Tuning a nanobody against a ThiS family protein

The target is a ThiS family protein from Micrococcales.

Target sequence: MSVRYFAAARAATGVEQEDVILDGQLSSGATREQFIELLVSLHPEVPAGEPPLSRVLPQCSFLVDGVALTDSTVAPGNRVDVLPPFAGG

Starting nanobody: QGQLVESGGGLVQPGGSLRLSCADAGDSISGYIMAWYRQAPGKERELVARILSFGFALYADFVKGRFTISRDNAKSTLYLQMNSLKPEDTAMYYCARSEPYDPNDPYWGQGTRVTVSA

Modelled complex:
Amino acid sequence: MSVRYFAAARAATGVEQEDVILDGQLSSGATREQFIELLVSLHPEVPAGEPPLSRVLPQCSFLVDGVALTDSTVAPGNRVDVLPPFAGG
Amino acid sequence: QGQLVESGGGLVQPGGSLRLSCADAGDSISGYIMAWYRQAPGKERELVARILSFGFALYADFVKGRFTISRDNAKSTLYLQMNSLKPEDTAMYYCARSEPYDPNDPYWGQGTRVTVSA
């Protein structure tokens, strides 16, 4: 899947966009909590002067193919936008 | 209370296999990220494999399919199956437990020694 990070999430990851592979037991999809845990684990380093991704992501909205993620899952092939509460684009 | 105890290390020939275990005496590992790190003499400790709280595994590039991390939450035990061992795999292997949103601040085990030598 493709993941785009905005504002504080972009600062905390150090990247604008990345491809994330949902294979094995995630091939049927990841819940919001599973997805957050995965993204935090993929970005172990915290850029100097930025809050860690682990504090940013729980407060974010996730748009899965343009639709807000609530109680559904993120599947392989989805496009995800990660929008902090004060998203500036 | 919770204490991580590694076992299963030892001396093995190149191409051989070992299975490391890490038990959490007194606490469950359920709900935690678990990981194996290693440290060779004179080198920095490096991540070998991480298994997320729900069982999804991530591996360092140098593993190249030779190692498999797994967890048994009912037994509060983490495993690392190591196959096709190379001399470069010689190191102290450490079990680590982390909160799901804090993988870089682990609680460390004491380590188990693995030596791969002819």

Every structure and every effect on binding described here is a computer prediction, not a measurement.

What does S53N+F54Y do to the starting nanobody? In its CDR2 loop, S53 hydrogen-bonds to target E37 through both backbone and side chain. F54 rests on target L26, Q34 and E37, with a backbone bond to Q25.

The modelled interface deteriorates sharply, leaving no reliable pose. Asparagine may be unable to reproduce the short hydroxyl bond to glutamate, though neither change is tested alone.

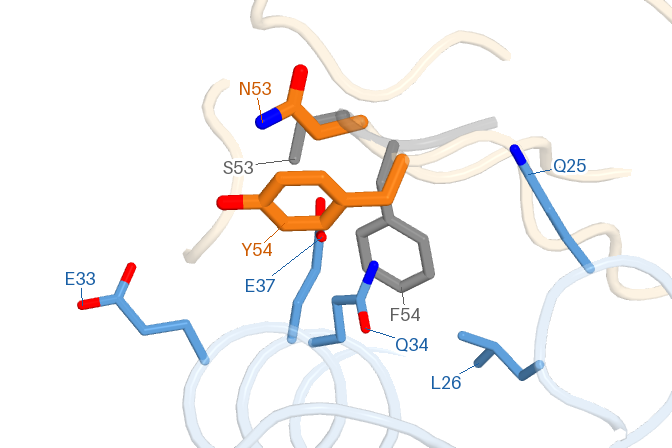
S53N+F54Y, with old side chains in gray, new ones in orange and target residues, including Q34 and E37, in blue. These views use one predicted model apiece and draw its polar contacts as dashes; the discussion ignores those that don't recur across predictions.

What if F54Y comes with CDR3 changes, as F54Y+Y101T+D102E+N104L? Y101 lies against target I36 and E37 and bonds through its backbone to target S54. D102 has no steady partner, and N104 bonds to the backbone of target P44.

This variant is predicted to stabilize the complex and becomes the incumbent, the design that receives further changes. Y54 adds a bond to the target's Q34 backbone, T101 keeps only the backbone bond, and L104 settles against target P44 and E45. The new bond or the leucine's packing could explain the gain.

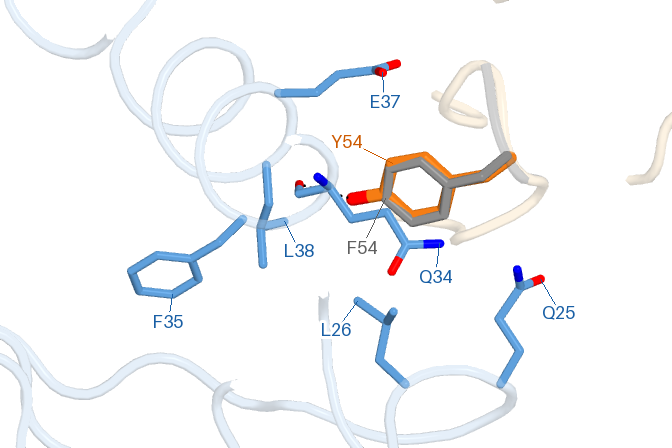
F54Y beside target L26, Q34 and E37.

How does S53K+Y54L fare? It replaces the serine bonded to target E37 and the ring lying over L26 and Q34.

The pair is predicted to destabilize the complex severely, and no placement is trustworthy. Lysine complements glutamate in charge but may be too long here.

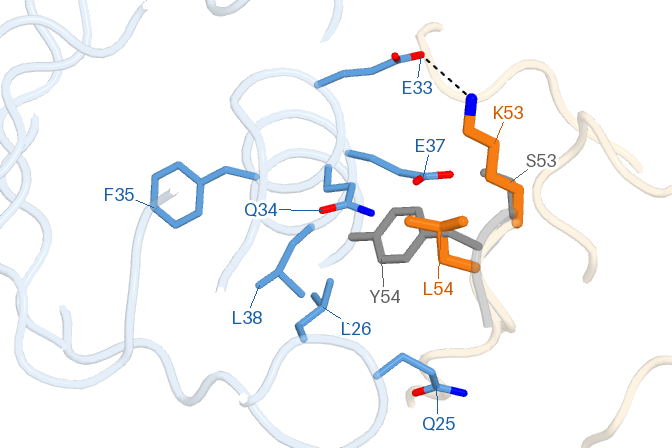
S53K+Y54L near target L26, Q34 and E37.

And S53T+Y54F? Again S53 holds target E37, while Y54 bonds to the target's Q34 backbone.

The modelled interface improves greatly, making this the incumbent. T53 keeps the bonds to E37 and also packs against it, plausibly through its extra methyl group. F54 loses its hydrogen bonds, but binder F56 gains target L22 and Q25, and binder A57 forms a backbone bond to Q25. Binder L58 leaves target L38. Either change could drive this resettling.

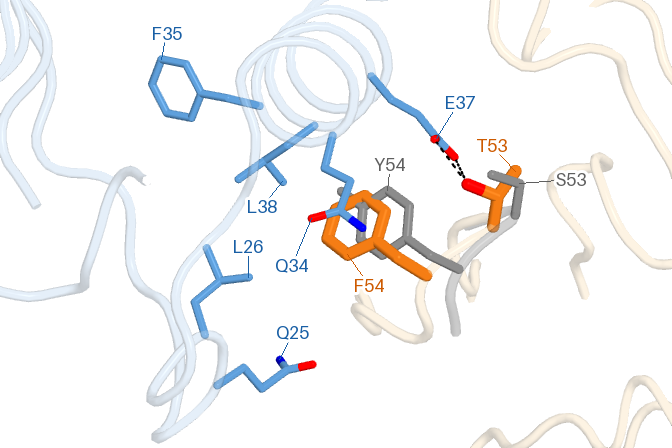
S53T+Y54F with target Q25, L26, Q34 and E37.

What comes of I33L+R50Q+L52V+P103M? I33 and L52 touch target E37, with L52 also reaching L38. R50 grazes target S41, and P103 sits on target V40 and P44.

The modelled interface deteriorates badly. With four changes and no dependable pose, the cause stays open.

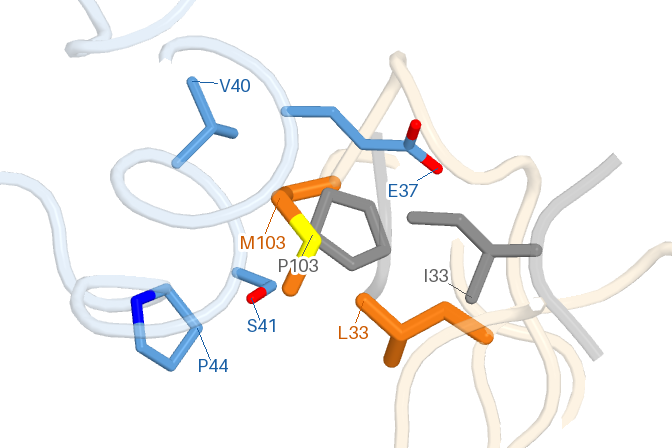
I33L and P103M near target E37, V40 and P44.

What about R50Y+P100G? R50 has only marginal contact with target S41, while P100 leans on target E37.

This is predicted to destabilize the complex heavily, leaving the pose uncertain. Glycine may loosen a loop that proline stiffens, or tyrosine may crowd its neighbours.

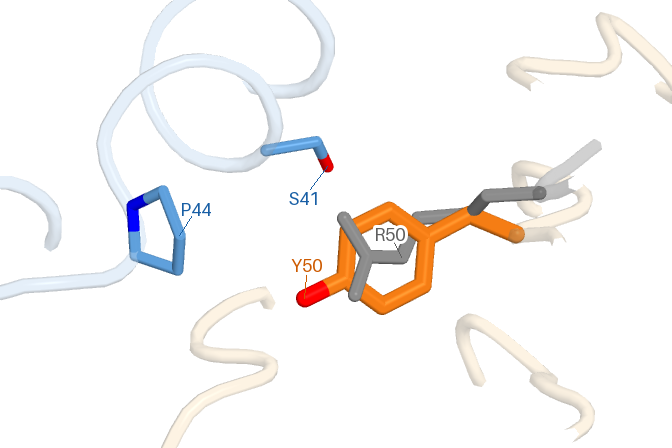
R50Y beside target S41 and P44.

How do the two loops respond to T53N+F54N+T101W+P103Y? T53 and F54 meet the target around E37, T101 touches target S54, and P103 covers target V40 and P44.

The modelled interface deteriorates steeply, without a convincing arrangement. Losing both hydroxyl and ring from CDR2 is one possible cause, and added bulk in CDR3 is another.

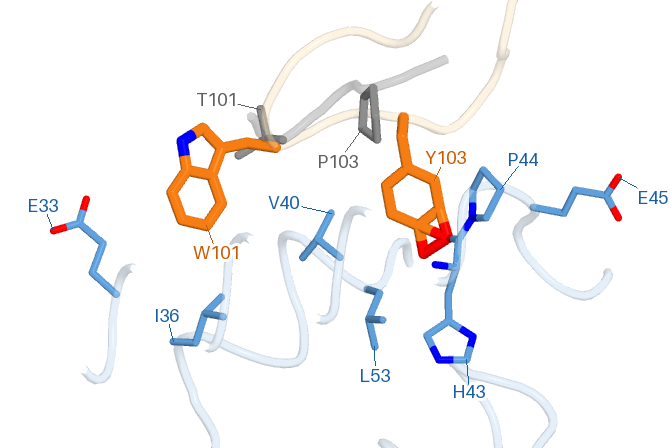
T101W and P103Y near target I36, V40 and P44.

What happens with L52H+T101H? L52 lies against target E37 and L38, and T101 against target S54.

The histidines are predicted to destabilize the complex strongly, and no clear pose emerges. A polar ring may be a poor partner for the target's nonpolar L38.

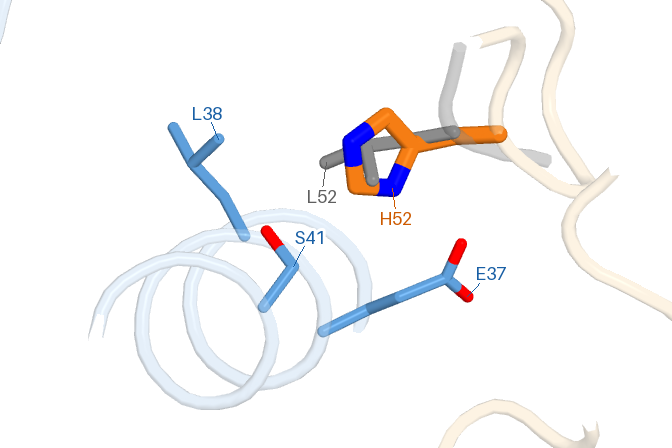
L52H beside target E37, L38 and S41.

Does L52H+A57L behave differently? Besides the leucine on target E37 and L38, it alters the alanine whose backbone bonds to target Q25.

Again the modelled interface deteriorates sharply and the placement is unreliable. Suspicion falls on the shared L52H, although it never appears alone.

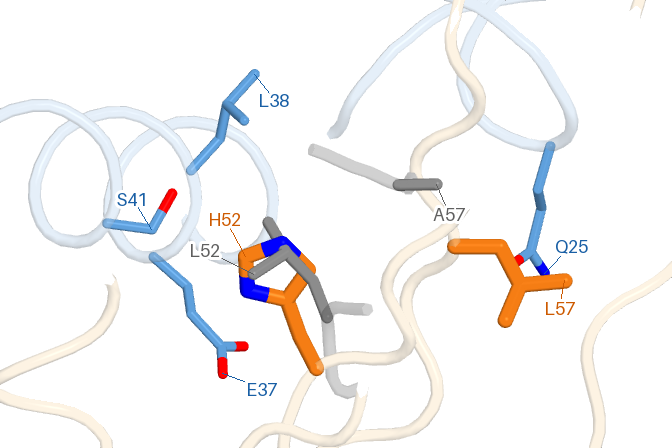
L52H+A57L with target Q25, E37 and L38.

Where does L52I+F54P+G55K+P100V lead? L52, F54 and P100 all touch target E37, while G55 just brushes target Q25.

It is predicted to destabilize the complex greatly, with no credible pose. Proline could distort CDR2, but so much changes around E37 that no single cause stands out.

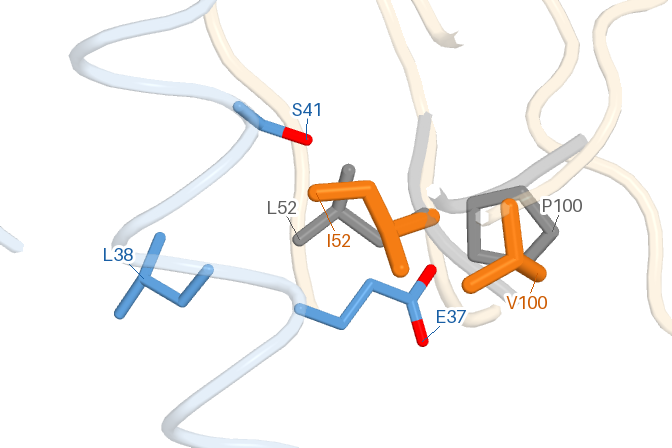
L52I and P100V, laid onto the incumbent's pose, near target E37 and L38.

What is the effect of L58M+P103I? L58 contacts target L42, and P103 contacts target V40 and P44.

The modelled interface is essentially unchanged, so the incumbent stays. Both new residues keep those partners and add target S41. These positions seem to accept other moderately sized nonpolar side chains.

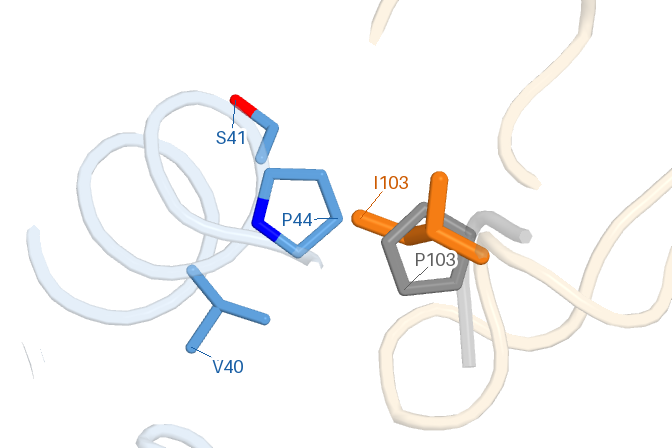
P103I against target V40, S41 and P44.

How do two arginines, T53R+F54R, fit near the target's acidic E37? T53 bonds to it, and F54 spans it along with target L26 and Q34.

They are predicted to destabilize the complex severely, leaving the pose unresolved. As with lysine earlier, positive charge appears to be no substitute for fit.

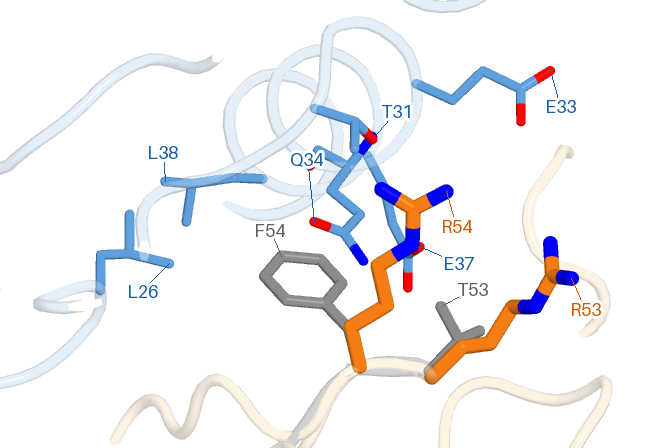
T53R+F54R, laid onto the incumbent's pose, near target Q34 and E37.

What follows from T53Y+A57L? The old residues hydrogen-bond to target E37 and Q25, respectively.

The modelled interface deteriorates drastically, with no settled placement. Tyrosine has a hydroxyl, but probably holds it too far out to replace threonine's. A57L may also contribute.

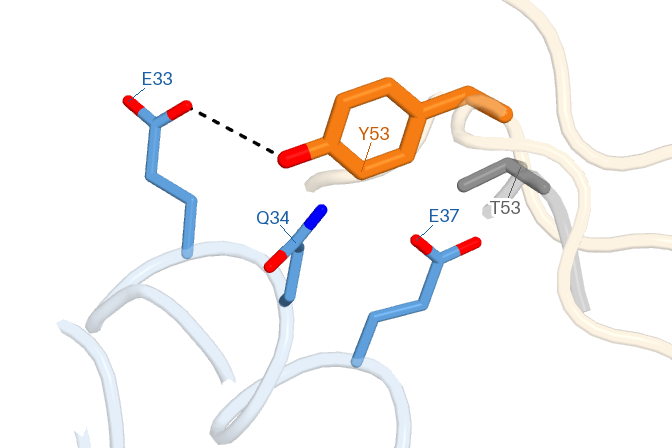
T53Y beside target E33, Q34 and E37.

And T53N+G55Y? T53 grips target E37, and G55 sits at the fringe of target Q25.

This variant is predicted to destabilize the complex strongly and yields no dependable structure. Every variant with N53 has fared this way, suggesting a poor fit, though always alongside other changes.

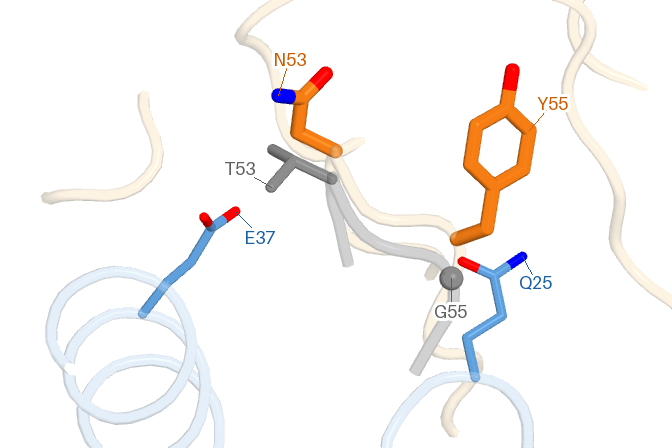
T53N+G55Y with target Q25 and E37.

What does R50S+P103W bring? R50 scarcely reaches target S41, and P103 rests on target V40 and P44.

The modelled interface deteriorates greatly. S50 has no steady partner, while W103 covers target V40, S41 and P44. Elsewhere, binder F56 and A57 release target Q25, and T101 leaves target S54. The bulky tryptophan may shift the nanobody, or R50 may matter more than its contacts suggest.

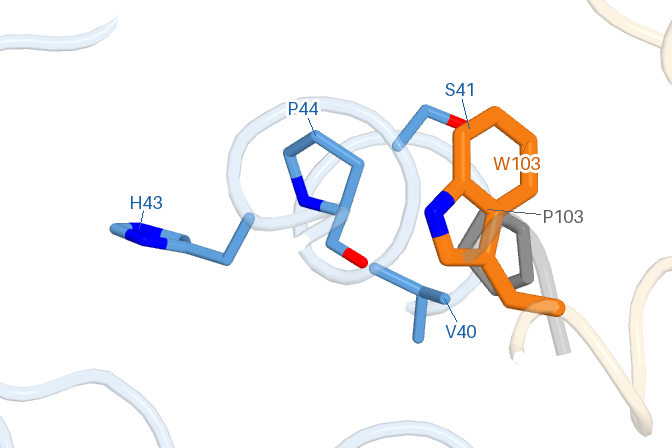
P103W near target V40, S41 and P44, with the old binder laid onto the new pose.

How about L52T+F56W? L52 touches target E37 and L38, while F56 nestles among target L22, Q25, L26 and L38.

The pair is predicted to destabilize the complex, though less drastically. T52 keeps only E37. W56 bonds to the target's I21 backbone but gives up L22 and Q25, and binder A57 loses its bond. The new hydrogen bond apparently cannot repay these losses.

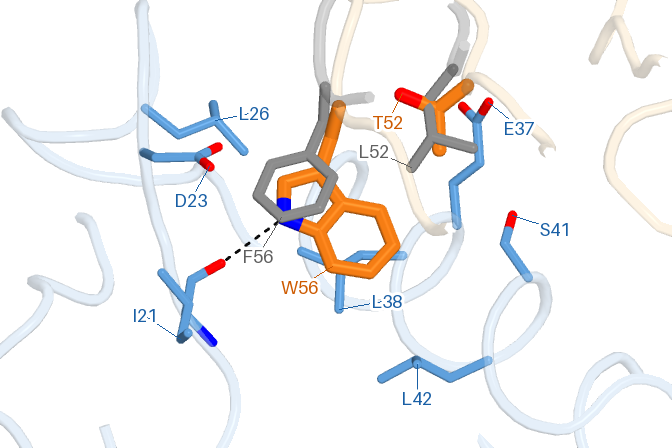
L52T+F56W among target I21, L26, E37 and L38.

What if the original tyrosine returns, in T101Y+L104G? T101 touches target S54, and L104 lies on target P44 and E45.

The modelled interface deteriorates sharply. Y101 regains target I36 and E37 and its backbone bond to S54, but G104 hardly reaches P44, and binder A57 releases target Q25. Removing leucine's packing may outweigh whatever tyrosine adds.

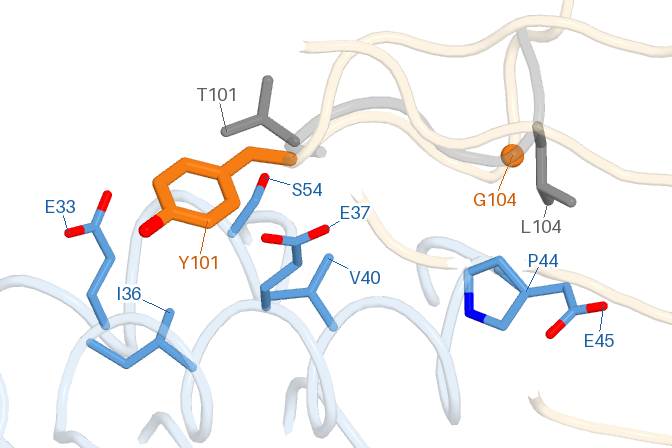
T101Y+L104G with target I36, E37, P44 and S54.

What results from F54T+T101L? F54 covers target L26, Q34 and E37, and T101 meets target S54.

These changes are predicted to destabilize the complex heavily. T54 no longer reaches E37, and L101 moves to target I36 and V40. Binder F56 and A57 lose their hold on target Q25, suggesting that CDR2 sits less snugly.

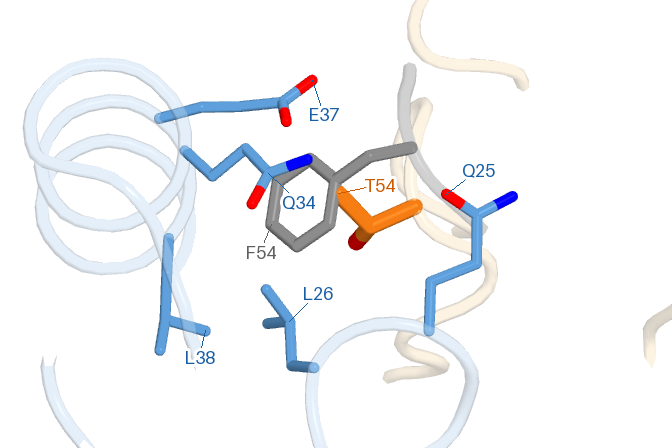
F54T beside target L26, Q34 and E37.

The best design is therefore S53T+Y101T+D102E+N104L, with F54 restored. Its modelled interface improves greatly on the start, although confidence in that interface is only moderate.

Final sequence: QGQLVESGGGLVQPGGSLRLSCADAGDSISGYIMAWYRQAPGKERELVARILTFGFALYADFVKGRFTISRDNAKSTLYLQMNSLKPEDTAMYYCARSEPTEPLDPYWGQGTRVTVSA

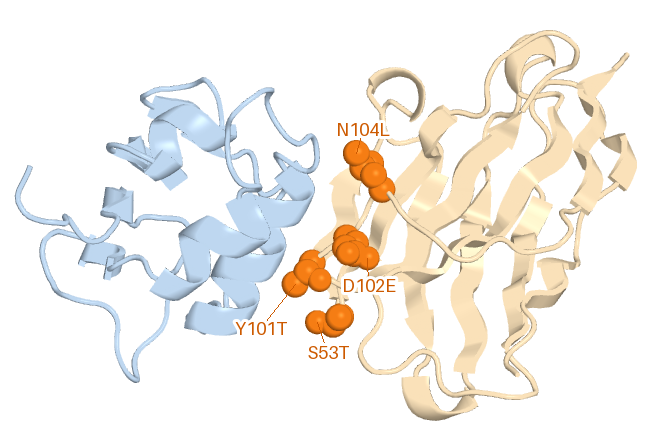
The final complex, with the target in pale blue, the binder in pale orange and the changed side chains as orange spheres.

The predictions favor a binder that closely surrounds the target's helical E37. Threonine at binder position 53 supplies hydrogen bonds and packing, with nonpolar I33, L52, F54 and P100 around it. Binder F56 and the backbone of the small A57 hold the target loop at Q25. In CDR3, compact T101 meets target S54 and L104 covers target P44 and E45, while E102 has no evident role. Binder positions 58 and 103 tolerate methionine and isoleucine.

The predictions disfavor asparagine or long side chains at 53, polar residues at 52, losing the ring at 54, large aromatics at 103, and glycine at 100 or 104. Because changes always come in groups, these are inferences, but they point toward preserving a close CDR2 fit over adding charge or bulk.